The target is a bacterial DUF433 domain-containing protein.

Target sequence: MRKVSIDQLEPGMVLERPILRGSTVFLGKGVVLGETAISRLRSMEIEHAFVEGSEEQPISRDEAMTLLDERFRNKEDDPLLKHIKNLVREHIAGLYD

Starting nanobody, numbered sequentially along the chain: QVQLVESGGGLAQAGGSLRLSCAASGRTISDYTMAWFRQPPGKEREFVAAGSGDDGTTYYADSVKGRFTISRDNAKNTVYLQMNSLKPEDTAVYYCAASRQNVIDLDDLYNYWGQGTQVTVSS

The predicted pose of the binder on its target:
Amino acid sequence: MRKVSIDQLEPGMVLERPILRGSTVFLGKGVVLGETAISRLRSMEIEHAFVEGSEEQPISRDEAMTLLDERFRNKEDDPLLKHIKNLVREHIAGLYD
Amino acid sequence: QVQLVESGGGLAQAGGSLRLSCAASGRTISDYTMAWFRQPPGKEREFVAAGSGDDGTTYYADSVKGRFTISRDNAKNTVYLQMNSLKPEDTAVYYCAASRQNVIDLDDLYNYWGQGTQVTVSS
């Protein structure tokens, strides 16, 4: 689990704790952040998020792509999740270039 | 593709009850986070309740806690909103929404929506 500032959020990060303010819960655990979610969180005066921990490039490109495929297995018929997966795929590929 | 159709809206007296139904088709909703939102006259759409597809956790807006209950029947592929102790302030168009992710009170992140059903509560 990593605590990251809202300004450091990147597509593909996965929430390990809910996002809330006061008694209001906005996003639950396990959400894979896309650009829309990040934009909304930045507008809401939330300072930090708790995401799944990873060291910068701790695994190979092929392993990262396999983990991405597993997370989205049988979910690509949802247009929103398909878009998020494609965005994250391009982001991961850029990290290894 | 998921299609959502709400029903069960109508006119109620203050203190009364209504049960809204959201029939889903196209896909089984067992793994979806299902939510109800409402739009009161002249106001922005607001969160009412959600049920997580991951673990069944339910969430409620403070204004409806203790009065409304979200539930689902996976055999009927249907989500319900039981609305008790209705108040005139509950007057709104009620919308059912679905997401494959555990989104709660961020309506832009739900990508399947019903057409809405009108609920009117008279004093």

All structures and changes in binding described here are computed predictions, not measurements.

## Design 1: I104Y

What happens when I104Y puts an aromatic ring in the middle of the binder's CDR3 loop?

Result: The design ranks far worse than the start. I104 rests against target V25, F26 and L27 and shares a backbone hydrogen bond with F26. With tyrosine, the binder cannot be placed reliably, perhaps because the larger ring fits awkwardly beside this target strand.

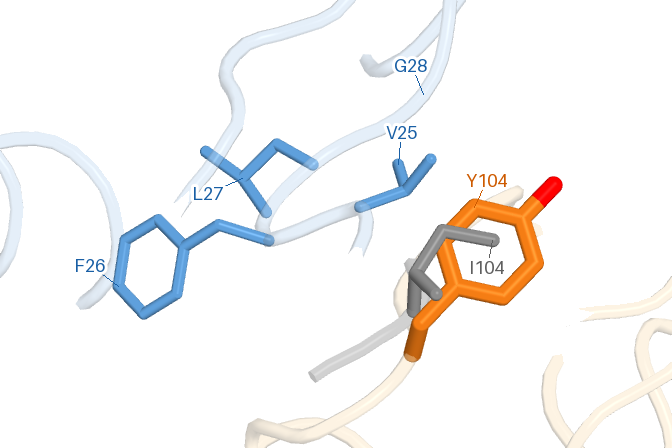
I104Y beside target V25, F26, L27 and G28, with the old side chain gray, the new one orange and target residues blue. Dashes in these pictures mark polar contacts in a single prediction; the description keeps to bonds found in a majority of the models.

## Design 2: N102D

How does N102D, which adds a negative charge to CDR3 with little change of shape, compare with the start?

Result: It is far inferior by the score. N102 lies against target G28, pairs with its backbone and hydrogen-bonds to the backbone of K29. Aspartate lacks asparagine's side-chain hydrogen-bond donor and is costly to bury, either of which may matter, but no dependable complex emerges to check.

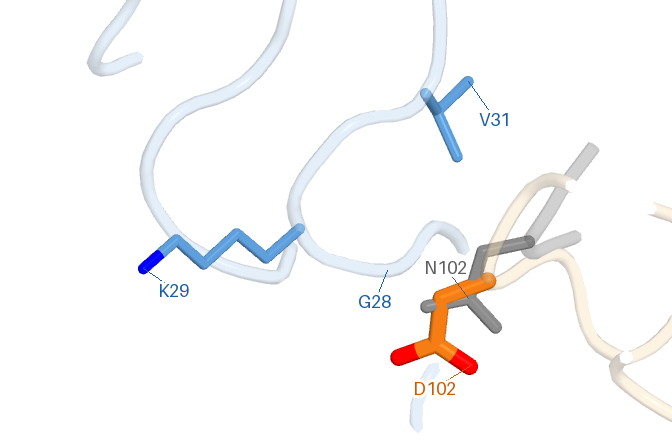
N102D with target G28, K29 and V31.

## Design 3: L106I

Does it matter if L106I merely moves the branch of a CDR3 side chain?

Result: The design ranks worse than the start. L106 touches target F26, L27 and R40, while the variant's placement is uncertain. Isoleucine branches closer to the backbone and may cover this patch less well.

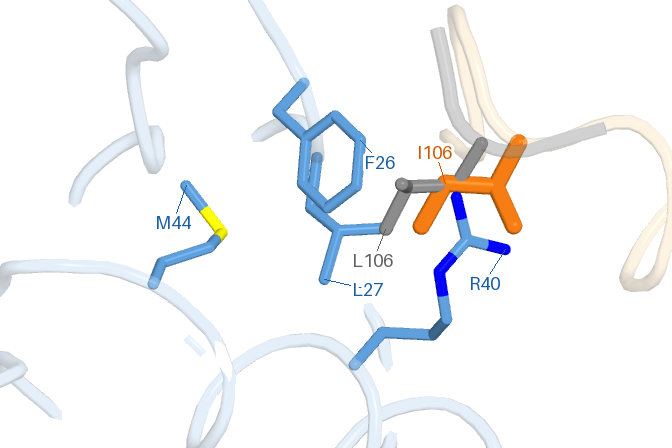
L106I near target F26, L27, R40 and M44.

## Design 4: I104Y/D105Y/N111H

What if I104Y/D105Y/N111H brings three rings into the starting CDR3?

Result: The modelled interface deteriorates. Y104 touches target V25 and L27, and Y105 lies along T24, V25 and F26, but both backbone hydrogen bonds to F26 disappear. H111 keeps contact with target L80 and trades a hydrogen bond to D78 for contact with P79.

Binder Y32 and Y112 gain hydrogen bonds to target D77, while binder D62 and N102 lose theirs to target S23 and K29. Poorer backbone pairing may be the cost, though no single change can be blamed.

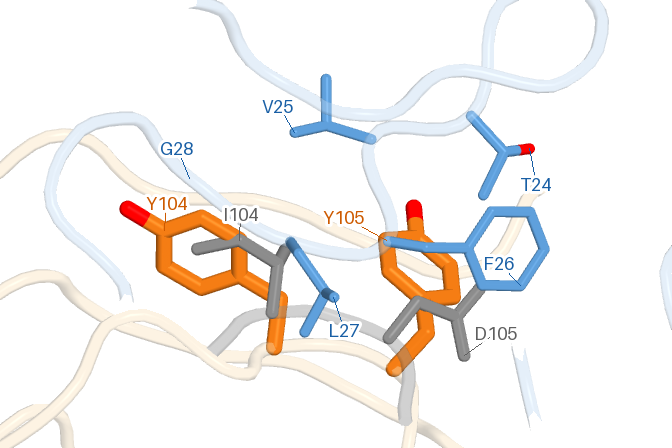
I104Y/D105Y along target T24, V25, F26, L27 and G28.

## Design 5: I104G

How does the starting binder respond when I104G removes this side chain altogether?

Result: It ranks far worse. Glycine has nothing to replace isoleucine's packing against target V25, F26 and L27, and no convincing complex is predicted. Since tyrosine alone also fares badly, a medium-sized hydrophobic residue seems to suit this spot.

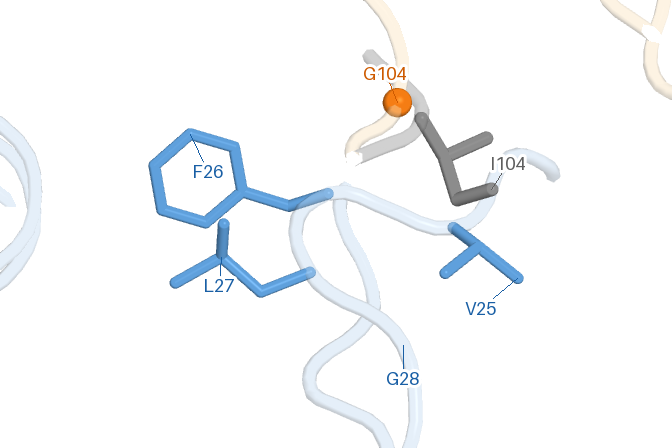
I104G beside target V25, F26, L27 and G28.

## Design 6: L109N

What does L109N do by making a residue late in CDR3 polar?

Result: The modelled interface deteriorates sharply from the start. L109 sits against T36 and A37 in a target helix, whereas the variant finds no reliable position. An amide is probably a poor substitute for that nonpolar contact.

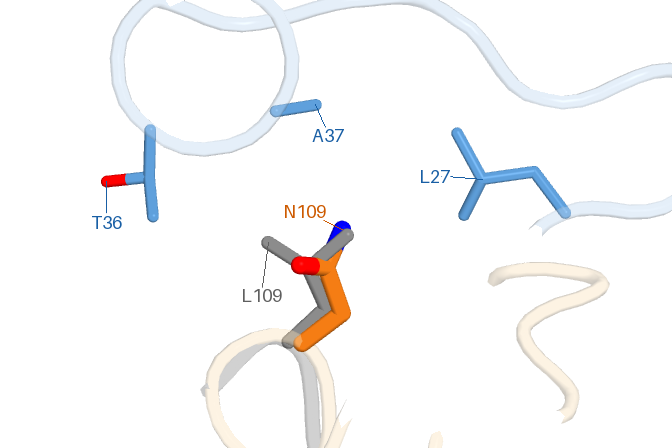
L109N, laid onto the earlier design's pose, with target L27, T36 and A37.

## Design 7: R27K/V103Y/I104M

How does R27K/V103Y/I104M fare, with one change in CDR1 and two in CDR3?

Result: By the score, it is far inferior to the start. Originally, binder R27 forms a salt bridge with target D77, binder V103 touches target L27, and binder I104 lies along the target strand. The new contacts cannot be read with confidence, so the responsible change is unknown.

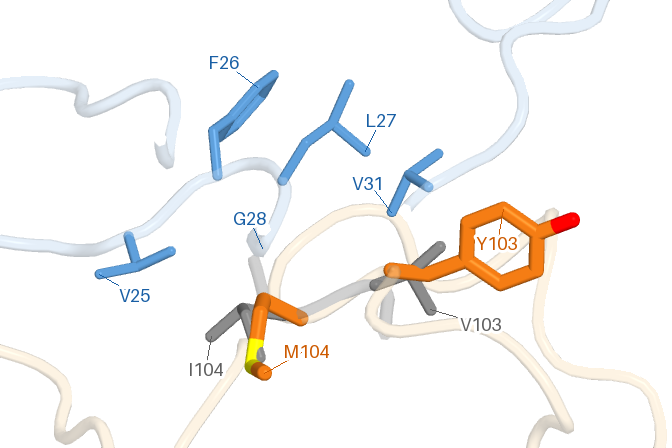
V103Y/I104M with target V25, F26, L27, G28 and V31.

## Design 8: L109I

And if L109I keeps this CDR3 position hydrophobic but alters its shape?

Result: The design ranks far below the start. Leucine's contacts with target T36 and A37 give way to an uncertain binding mode. Together with L109N, this suggests that leucine's shape matters as well as its nonpolar character.

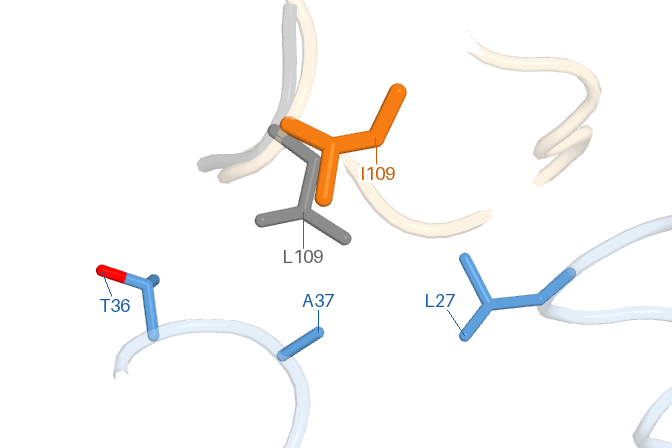
L109I, overlaid on the earlier design's pose, near target L27, T36 and A37.

## Design 9: N102M

What follows when N102M gives the starting CDR3 a flexible, nonpolar side chain?

Result: The modelled interface deteriorates greatly. N102 hydrogen-bonds to the target loop at G28 and K29, and with methionine no trustworthy arrangement appears. The starting binder may depend on the amide's polar contact.

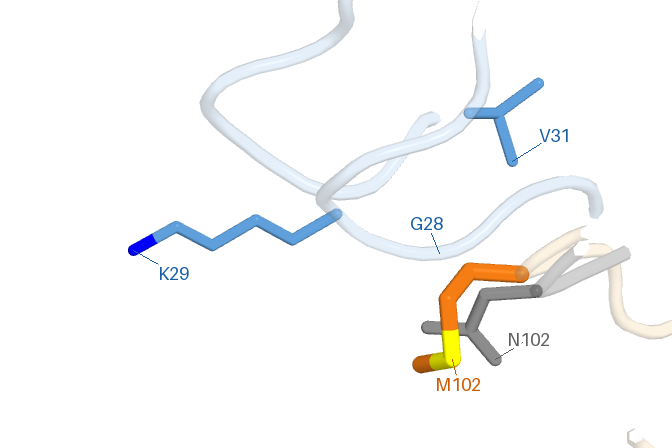
N102M, placed on the earlier design's pose, beside target G28, K29 and V31.

## Design 10: N102S/L106G/Y112L

Where does N102S/L106G/Y112L, which shrinks three CDR3 side chains, stand against the start?

Result: It ranks far worse, so the start remains the best design so far. The changes remove the amide beside target G28 and K29, the leucine against F26, L27 and R40, and a ring that grazes D77, D78 and P79. The variant has no reliable placement, and these effects cannot be separated.

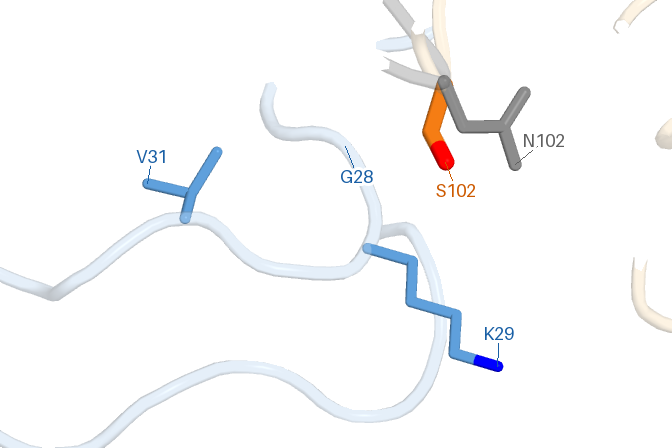
N102S with target G28, K29 and V31.

## Design 11: D105Y/L106F/N111H

What comes of making D105Y/L106F/N111H in the starting CDR3?

Result: The modelled interface improves greatly, and all three changes carry forward in the best design so far. Y105 keeps aspartate's contacts with target T24 and F26, including the backbone hydrogen bond, and F106 keeps leucine's with F26, L27 and R40. H111 meets target P79 and L80, giving up the bond to D78.

Binder Y112 gains a hydrogen bond to the backbone of target D77, while binder I104 loses its packing and backbone bond with target F26. The rings may cover nonpolar surface more fully, but the credit belongs to the combination.

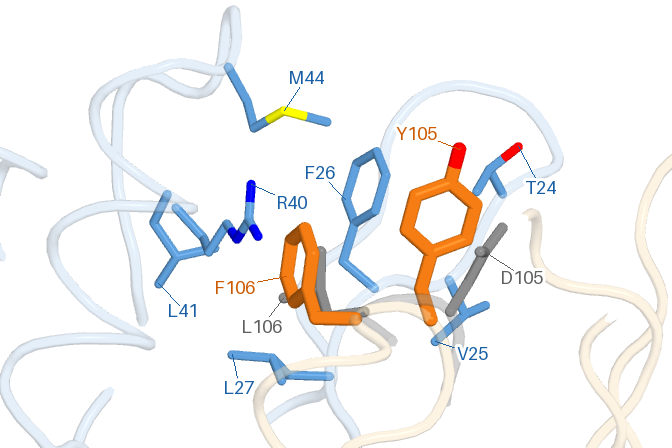
D105Y/L106F with target T24, V25, F26, L27, R40, L41 and M44.

## Design 12: F106P

How does this new best design respond to F106P, which constrains the CDR3 backbone?

Result: The variant is inferior by the score. P106 still touches target F26 and L27 but no longer reaches R40. Binder I104 regains its backbone bond with target F26 but leaves L27, and binder Y105 exchanges target T24 for R21. These new contacts apparently do not offset the lost packing.

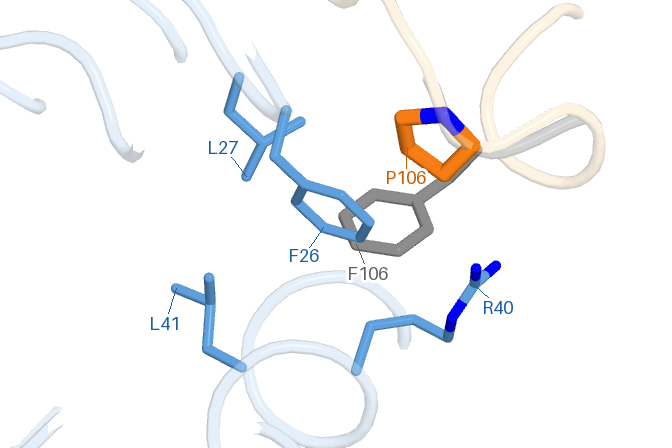
F106P near target F26, L27, R40 and L41.

## Design 13: Y59I

Over in CDR2, what is the effect of Y59I, which swaps an aromatic side chain for an aliphatic one?

Result: It ranks worse than the best design so far. Either residue touches target V25, but binder framework residue D62 loses its hydrogen bond to target S23, and binder I104 loses contact with target L27. Tyrosine may help hold the neighbouring interface in position.

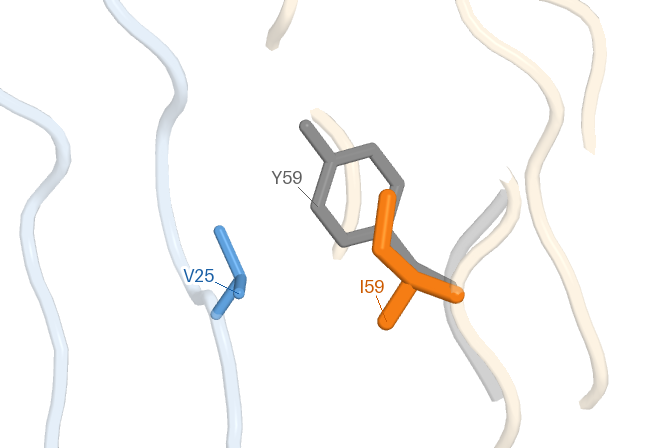
Y59I beside target V25.

## Design 14: F106W

What happens if F106W enlarges this CDR3 ring to an indole?

Result: The design is superior by the score and becomes the best design so far. W106 retains phenylalanine's contacts with target F26, L27 and R40 and adds L41 and M44. The broader ring probably fills more of the hydrophobic surface between the target's strand and helix.

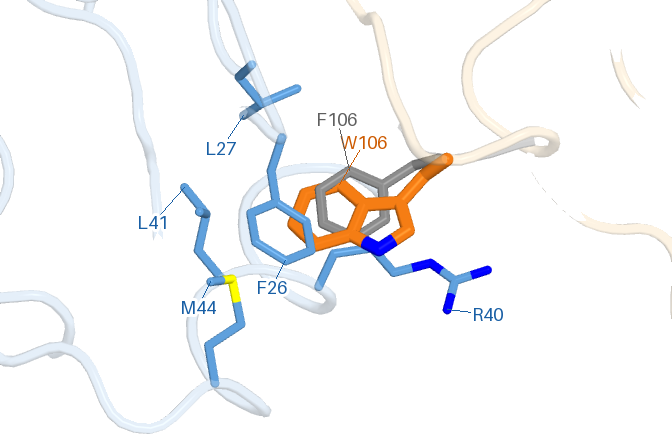
F106W among target F26, L27, R40, L41 and M44.

## Design 15: D107Y

With binder W106 in place, what does D107Y do next door?

Result: The ranking is about the same, and the change is not kept. Although D107 forms a salt bridge with target R40 in the starting design, it now only brushes that residue, as does tyrosine. Such slight contact may explain why the charge matters little.

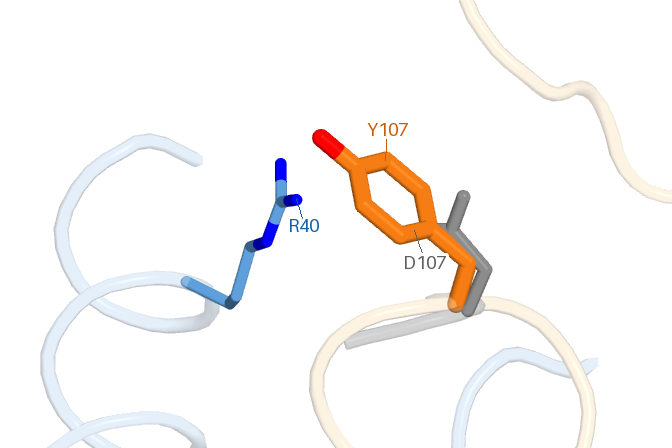
D107Y beside target R40.

## Design 16: N102M

How does N102M fare when made in the CDR3 of the best design so far?

Result: The two designs are roughly level by the score, and N102 stays. M102 preserves the packing and backbone pairing with target G28 but loses the hydrogen bond to K29, while binder Y112 loses contact with target D78. The same change is very costly in the starting binder, so the improved interface may depend less on this amide.

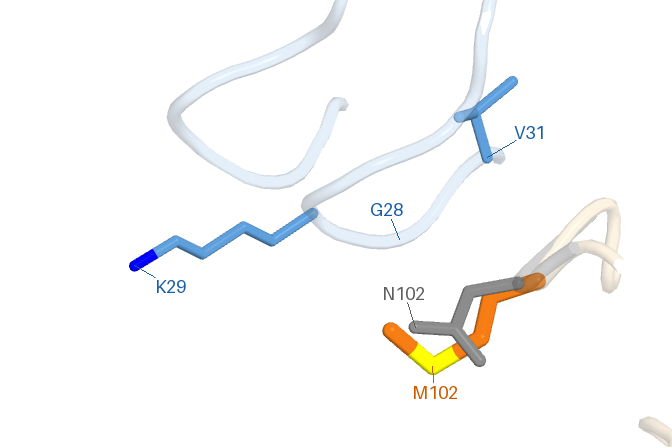
N102M with target G28, K29 and V31.

## What the target wants

The best design overall carries D105Y/L106W/N111H and ranks far better than the start, with a confidently predicted interface.

Final sequence: QVQLVESGGGLAQAGGSLRLSCAASGRTISDYTMAWFRQPPGKEREFVAAGSGDDGTTYYADSVKGRFTISRDNAKNTVYLQMNSLKPEDTAVYYCAASRQNVIYWDDLYHYWGQGTQVTVSS

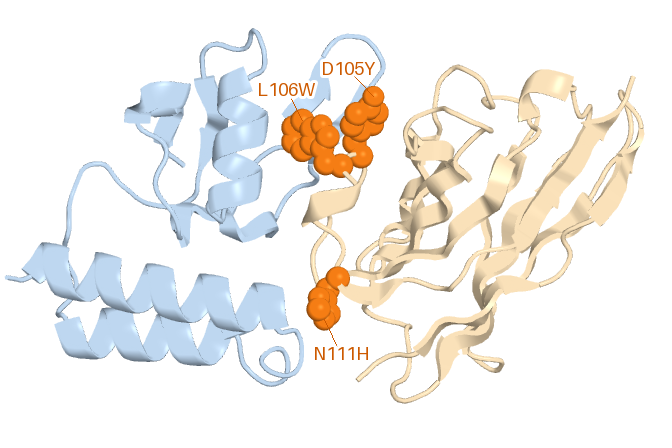
The whole final complex, with the target pale blue, the binder pale orange and side chains that differ from the start as orange spheres.

The predictions favor a CDR3 that runs along target T24 to L27 and pairs with the backbone of F26. At binder position 106 they prefer a large aromatic residue, with tryptophan reaching target L41 and M44. Binder Y105 and H111 are supported only as part of a combination. Around this core, the favored binder keeps isoleucine at 104, leucine at 109 against the target helix, and tyrosine at 59 against target V25.

Polar contacts complete the modelled interface. Binder R27 and D108 form salt bridges with target D77 and R40, respectively, and binder R100, Q101, N102 and Y112 hydrogen-bond to the target's backbone.

In the binder, the predictions discourage glycine or tyrosine at 104, isoleucine or proline at 106, asparagine or isoleucine at 109, and isoleucine at 59. The improved design tolerates tyrosine at 107 or methionine at 102, but asparagine remains the safer choice at 102, where the starting design accepts neither aspartate nor methionine.